The starting design was a 125-residue nanobody, modelled against a DUF7662 domain-containing protein from Phenylobacterium sp. All structures and binding effects here were computed, with no experimental measurements.

Target sequence: MGKYDPLRAYLRRKRGEPVELSFDDLERILHALLPKGAQHHDWWSNDVADDAKTVQHHAWLDAGYEATLLPGERVSFRRRSPPA

Starting nanobody: QVQLVESGGGSVQAGGSLRLSCVASGDISRIVRVGWFRQAPGKEREGVAALDIDDGATYYADSVKGRFTVSLDNAKNTVYLQMNSLKPEDTALYYCAAKVRDPGSGSVLNTYRYWGQGTQVTVSA

Structure prediction before any mutation:
Amino acid sequence: MGKYDPLRAYLRRKRGEPVELSFDDLERILHALLPKGAQHHDWWSNDVADDAKTVQHHAWLDAGYEATLLPGERVSFRRRSPPA
Amino acid sequence: QVQLVESGGGSVQAGGSLRLSCVASGDISRIVRVGWFRQAPGKEREGVAALDIDDGATYYADSVKGRFTVSLDNAKNTVYLQMNSLKPEDTALYYCAAKVRDPGSGSVLNTYRYWGQGTQVTVSA
Repeated sequence: MGKYDPLRAYLRRKRGEPVELSFDDLERILHALLPKGAQHHDWWSNDVADDAKTVQHHAWLDAGYEATLLPGERVSFRRRSPPA
Repeated sequence: QVQLVESGGGSVQAGGSLRLSCVASGDISRIVRVGWFRQAPGKEREGVAALDIDDGATYYADSVKGRFTVSLDNAKNTVYLQMNSLKPEDTALYYCAAKVRDPGSGSVLNTYRYWGQGTQVTVSA
């Protein structure tokens, strides 16, 4: 079971509705602390190559969401837009 | 305001144990979460463990899970970090920090507002 699988399951249950979560909320969902990298915007990037094999990106991307790091240790999850 | 004071740091050989203490004073009824953080020279500060005051839930970084335990003694307003099976990579300055309710609105502030001075842990090979 992957560390970020609980986030994917949580977001799938939201069925495309916008979600904003604090780092505390995320840590409660994950039952673990976020790594220090989560303080940086690039950890939350939505533009990852398939061969980039980072486990956290798949949690929200596979659930149909894009993530945006906000000020104050919050993250916005919104339905992924189709390519232009 | 909230004040946090760490103690219990020191030098220990790999495989050893230390217990850190974080004593809280001041407006402690506002505290909703206490976290332990560490920072090695030249590296970014990272979260190690956290404890929610309301329900006692605990959270750990992957690197310390199974080795470190955070706990609370309400009578002493003290949060402990028990560190077992210490490794040289655990060498760092360790801080406790608190998240609090906003006194005006009662809303929980999303960031750690109050920080201790830090206590040094050094683990020799």

Numbering is sequential along each chain, rather than by an antibody scheme. The nanobody sat against a helix carrying the target's Asp24, Glu27 and Arg28. Its Arg33 (CDR1) formed salt bridges with Asp24 and Glu27 but lay near the like-charged Arg28. In CDR2, Asp52 paired with Arg28, and Tyr59 rested on Glu27, Arg28 and the loop residues His31 and Leu33. In CDR3, Lys99 paired with Asp24 and Glu73, while Thr111 lay against Gly72.

The binder's framework also took part. Glu44 hydrogen-bonded to the target's His40, Glu46 paired with Lys36, Asp62 paired with Lys3, and Tyr60 bonded backbone to backbone with Leu33. Below, "the parent" means the best design at the time.

## Step 1: position 52

With Asp52Trp, the binder was predicted to rank far below the parent. The substitution replaced the salt bridge to the target's Arg28 with a large, neutral ring. No reliable pose emerged, so lost charge and crowding within this CDR2 were both possible causes.

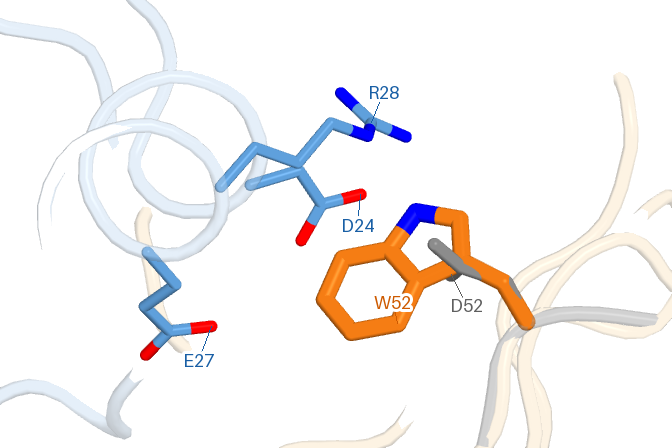
Asp52Trp overlaid on the parent's pose near Asp24, Glu27 and Arg28, with the old side chain gray, the new one orange and target residues blue. Only one of the repeated predictions is pictured each time, with dashes for its possible hydrogen bonds; the text follows the consensus of the predictions, so the two can differ.

## Step 2: position 59

Tyr59Ser gave a much weaker predicted hit than the parent. Tyrosine had covered the target's Glu27, Arg28, His31 and Leu33, and the variant could not be placed with confidence. Serine may have left space that nothing else in this design filled.

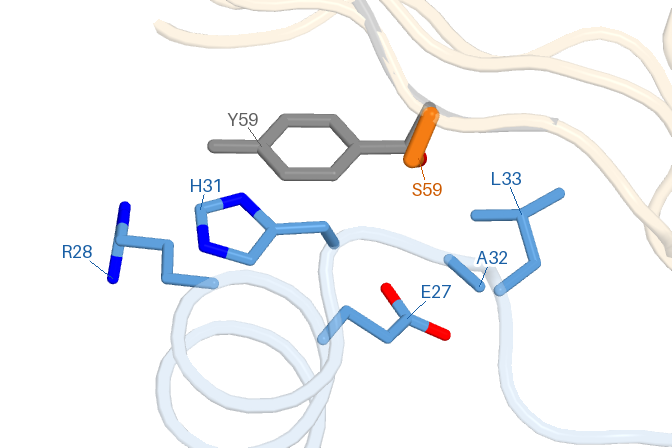
Tyr59Ser overlaid on the parent's pose, with target residues Glu27, Arg28, His31 and Leu33.

## Step 3: positions 58, 59 and 110

Thr58Ser + Tyr59Ser + Asn110Arg brought a large loss of predicted affinity. The binder's Thr58 had made no consistent contact, and Asn110 in CDR3 had only grazed the target. The pose was uncertain, and neither addition made up for removing the tyrosine.

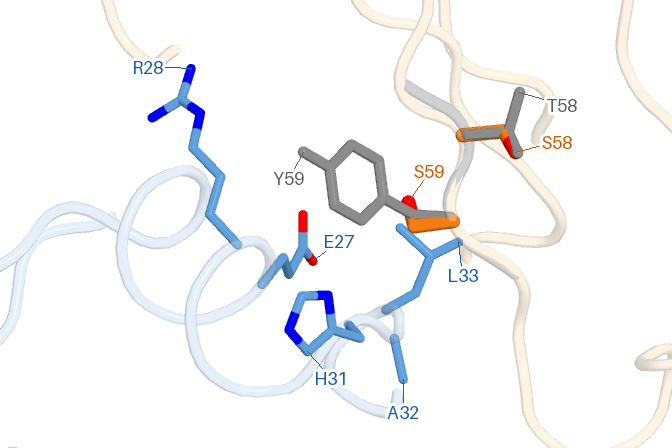
Tyr59Ser and Thr58Ser overlaid on the parent's pose, near the target's Glu27, Arg28 and His31.

## Step 4: positions 52, 99 and 109

Asp52Tyr + Lys99Arg + Leu109Ser was predicted to be a far worse binder. Asp52's pairing with the target's Arg28 was removed, while arginine kept Lys99's charge in a different shape. Leu109 had no stable target contact. Without a dependable pose, no single cause stood out.

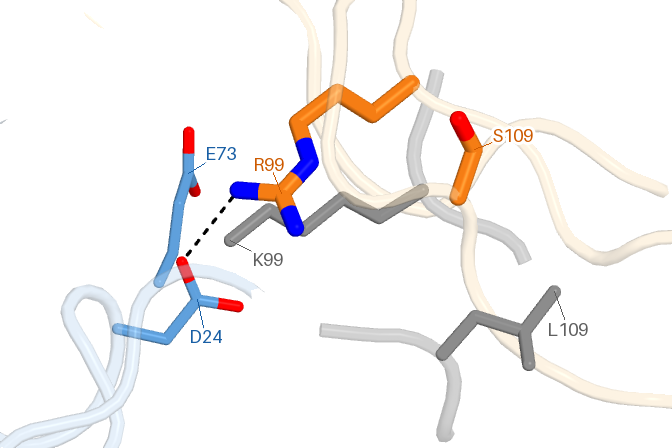
Lys99Arg and Leu109Ser, with target residues Asp24 and Glu73.

## Step 5: positions 52, 99 and 111

With Asp52Trp + Lys99Ser + Thr111Arg, modelled binding was greatly reduced. The binder gave up the charges that paired with the target's Arg28, Asp24 and Glu73, and gained a long side chain where threonine had met Gly72. Its placement was unresolved.

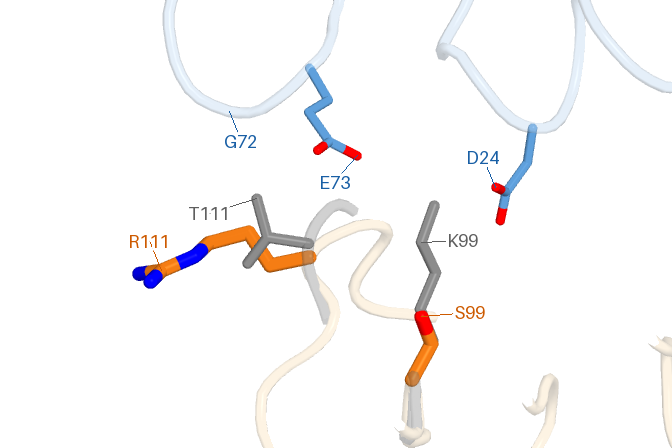
Thr111Arg and Lys99Ser overlaid on the parent's pose, near the target's Asp24, Gly72 and Glu73.

## Step 6: position 110

The predicted effect of Asn110Arg was negative, though milder than in the preceding steps. Asparagine had brushed the target's Ser22, Gly72, Glu73 and Arg74. Arginine may have been too long or been repelled by Arg74, but no trustworthy pose was available to check.

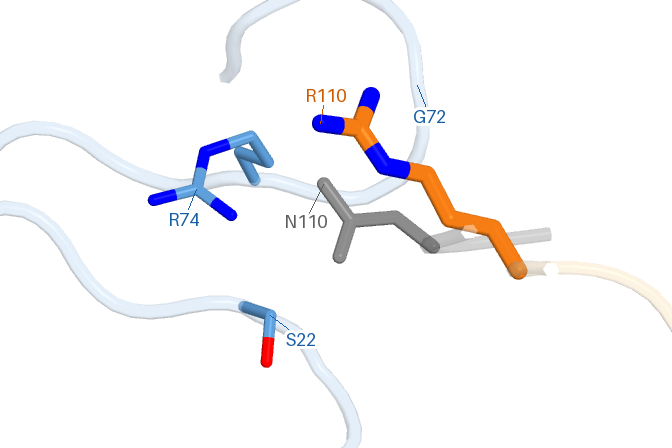
Asn110Arg, with target residues Ser22, Gly72 and Arg74.

## Step 7: position 59

With Tyr59Val, the binder ranked far below the parent in the predictions, with no settled pose. Valine is hydrophobic but short, and probably could not reproduce tyrosine's reach across the target's helix and loop.

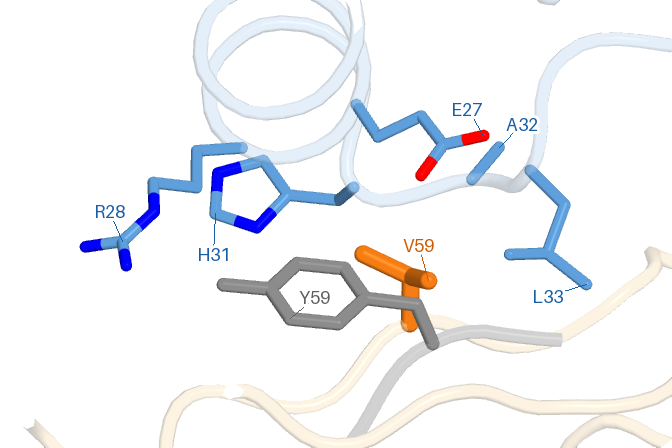
Tyr59Val, with target residues Glu27, Arg28, His31 and Leu33.

## Step 8: positions 52, 99 and 110

Asp52Glu + Lys99Ser + Asn110Phe was a much weaker computed hit. Glutamate lengthened the acid facing the target's Arg28, serine removed the charge facing Asp24 and Glu73, and phenylalanine put a ring at a polar edge. The model found no convincing pose, and the effects could not be separated.

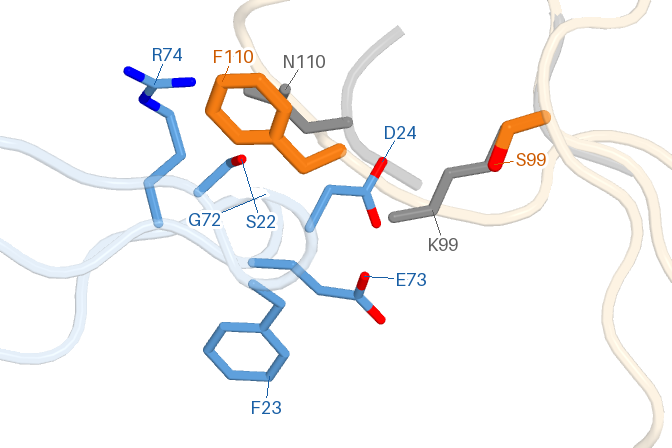
Asn110Phe and Lys99Ser overlaid on the parent's pose, near the target's Asp24, Gly72, Glu73 and Arg74.

## Step 9: positions 52, 54 and 59

Asp52Trp + Asp54Ser + Tyr59Ser gave a large gain in predicted affinity and became the parent. Where Asp52 had paired with the target's Arg28, Trp52 lay across Asp24, Glu27 and Arg28 and hydrogen-bonded to Asp24. Ser59 traded tyrosine's broad coverage for hydrogen bonds to the backbone of Glu27 and Ala32, nestling against His31 and Ala32. Position 54, previously without a steady contact, now skimmed Arg28.

The binder's Asp55 took over the salt bridge to Arg28, and Arg33 was no longer close to that like charge. Asn110 gained a hydrogen bond to the backbone of the target's Gly72. Framework Glu44 switched from His40 to a salt bridge with Lys36, against which Glu46 stopped packing.

Asp52Trp and Tyr59Ser had each fared badly alone. A plausible reading is that the bulk moved: tryptophan covered the helix while serine let CDR2 settle against the backbone. Asp54Ser was never tested alone and may also have mattered.

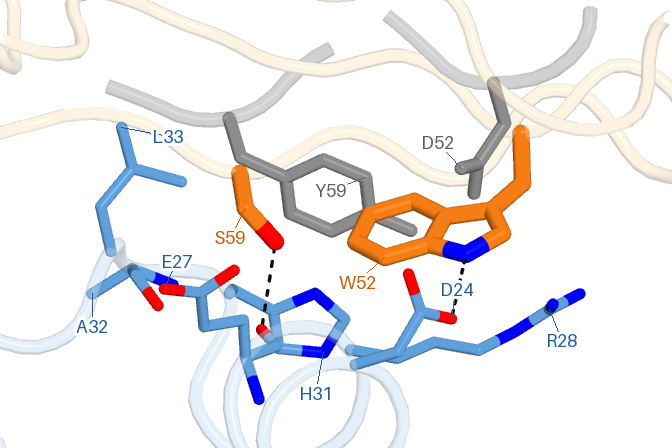
Tyr59Ser and Asp52Trp, with target residues Asp24, Glu27, Arg28, His31 and Ala32.

## Step 10: position 55

Asp55Tyr was expected to be a far worse binder than the new parent. It removed the CDR2 acid that now paired with the target's Arg28, and the pose became unreliable. That suggested the salt bridge mattered, although the ring's bulk could also have interfered.

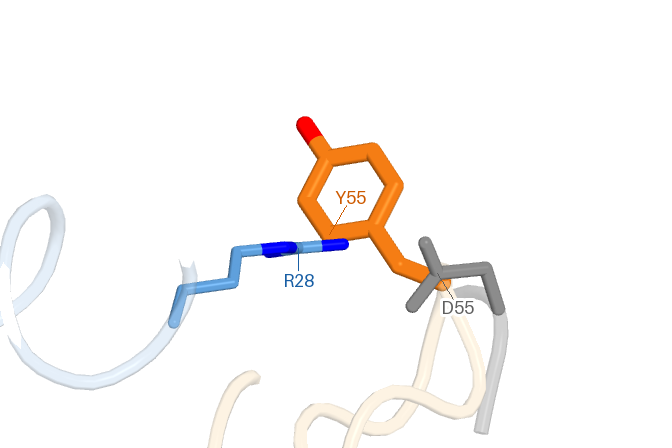
Asp55Tyr overlaid on the parent's pose, beside the target's Arg28.

## Step 11: positions 33, 54 and 59

With Arg33Tyr + Ser54Tyr + Ser59Leu, predicted binding fell sharply and no clear pose remained. The binder lost Arg33's salt bridges to the target's Asp24 and Glu27, gained bulk near Arg28, and lost the hydroxyl at 59. Any of these could have contributed.

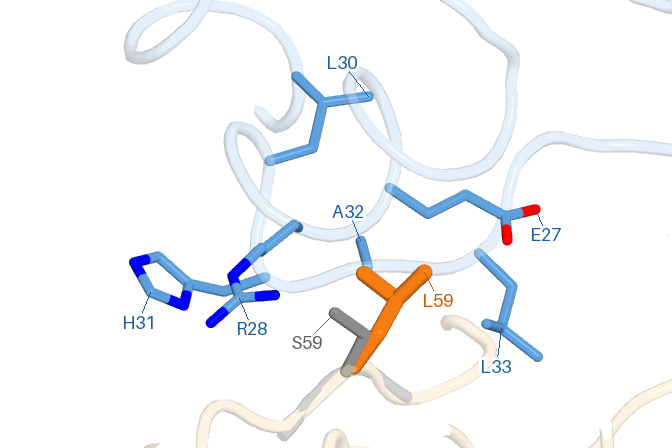
Ser59Leu overlaid on the parent's pose, near the target's Glu27, His31 and Ala32.

## Step 12: position 59

The computed effect of Ser59Tyr was strongly negative. It restored the original residue where serine had bonded to the target's backbone, and left the pose in doubt. This isolated Ser59 as important alongside Trp52 and Ser54, probably because the ring no longer had room.

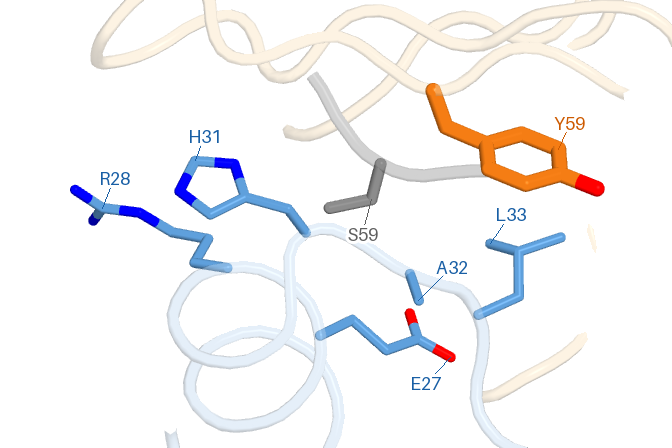
Ser59Tyr, with target residues Glu27, His31, Ala32 and Leu33.

## Step 13: position 59

With Ser59Trp, the binder was again predicted to rank far below the parent, without a credible pose. A still larger ring in serine's snug spot against the target's His31 and Ala32 fitted the same crowding explanation.

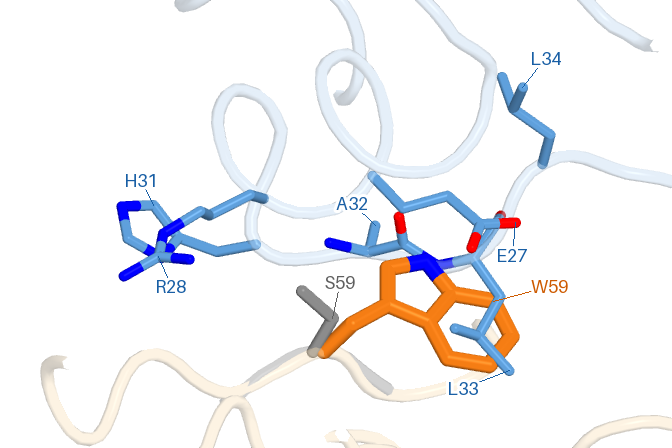
Ser59Trp overlaid on the parent's pose, near the target's Glu27, His31, Ala32 and Leu33.

## Step 14: position 58

Thr58Ser gave a stronger predicted hit and was carried forward. This CDR2 position only grazed the target's His31, both before and after losing its methyl group. Elsewhere, the binder's Lys99 gained packing against Asp24, while the hydrogen bonds from Trp52 to Asp24 and from Ser59 to Ala32 disappeared. The contacts did not explain the improvement.

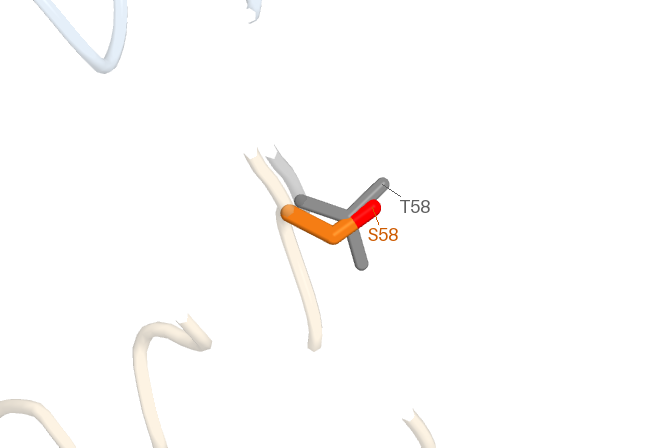
Thr58Ser, with no target residue close enough to be drawn.

## Step 15: positions 33, 58 and 59

Arg33Phe + Ser58Leu + Ser59Gly caused a large loss of predicted affinity. Phenylalanine could not form salt bridges with the target's Asp24 and Glu27, leucine added bulk near His31, and glycine had no hydroxyl to offer Glu27's backbone. The pose was too uncertain to apportion the loss.

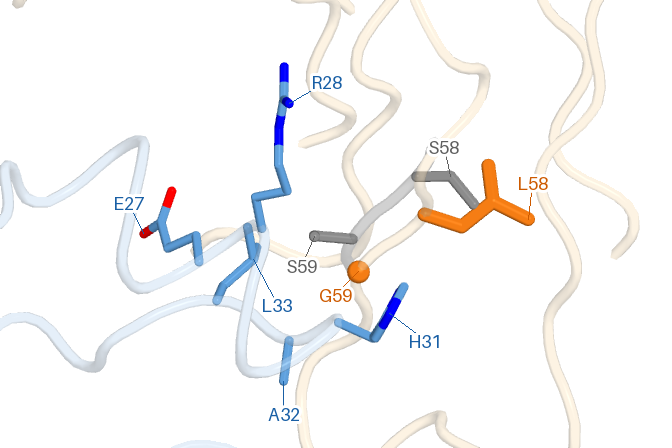
Ser59Gly and Ser58Leu, with target residues Glu27, His31 and Ala32.

## Step 16: positions 33, 57 and 110

Arg33Tyr + Ala57Asp + Asn110Glu was predicted to be a far worse binder, with no well-defined pose. Arg33's salt bridges were removed, and acids replaced Ala57, at the fringe of the target's Arg28, and Asn110, which had bonded to Gly72's backbone. Less positive charge plausibly suited this acidic patch poorly.

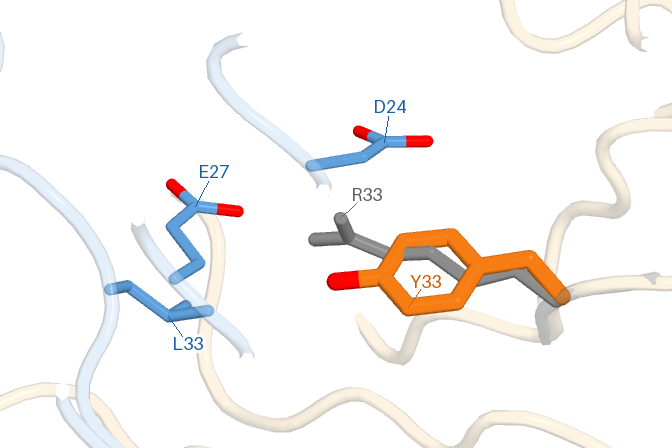
Arg33Tyr overlaid on the parent's pose, with target residues Asp24, Glu27 and Leu33.

## The final design and what the target wants

The best design carried Asp52Trp + Asp54Ser + Thr58Ser + Tyr59Ser. It was predicted to bind far better than the start, with moderate confidence in its interface.

Final nanobody: QVQLVESGGGSVQAGGSLRLSCVASGDISRIVRVGWFRQAPGKEREGVAALWISDGASSYADSVKGRFTVSLDNAKNTVYLQMNSLKPEDTALYYCAAKVRDPGSGSVLNTYRYWGQGTQVTVSA

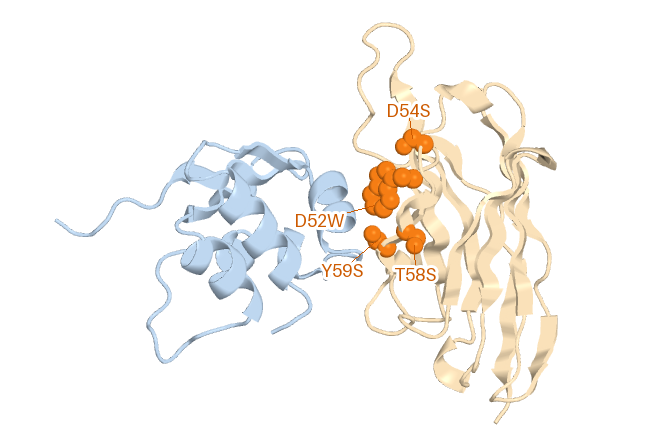
The final complex, with the target pale blue, the binder pale orange and side chains that differ from the start as orange spheres.

The predictions favored a binder that met the target's Asp24, Glu27 and Arg28 with complementary charges and a broad ring. That meant Arg33 and Lys99 facing the acids, Asp55 facing Arg28, and Trp52 across the helix. Beside that tryptophan they favored small, polar Ser59 against the target's backbone, with serines also at 54 and 58. Around this core, the binder's Asn110 and Tyr60 bonded to the backbone of Gly72 and Leu33, while Glu44 and Asp62 paired with Lys36 and Lys3.

They disfavored large rings at both 52 and 59, tyrosine at 55 and, in the starting design, arginine at 110. Every variant replacing Arg33 or Lys99 also did poorly, though always with other substitutions present. Above all, the predictions favored treating positions 52 and 59 together, since substitutions that lost separately were part of the largest gain.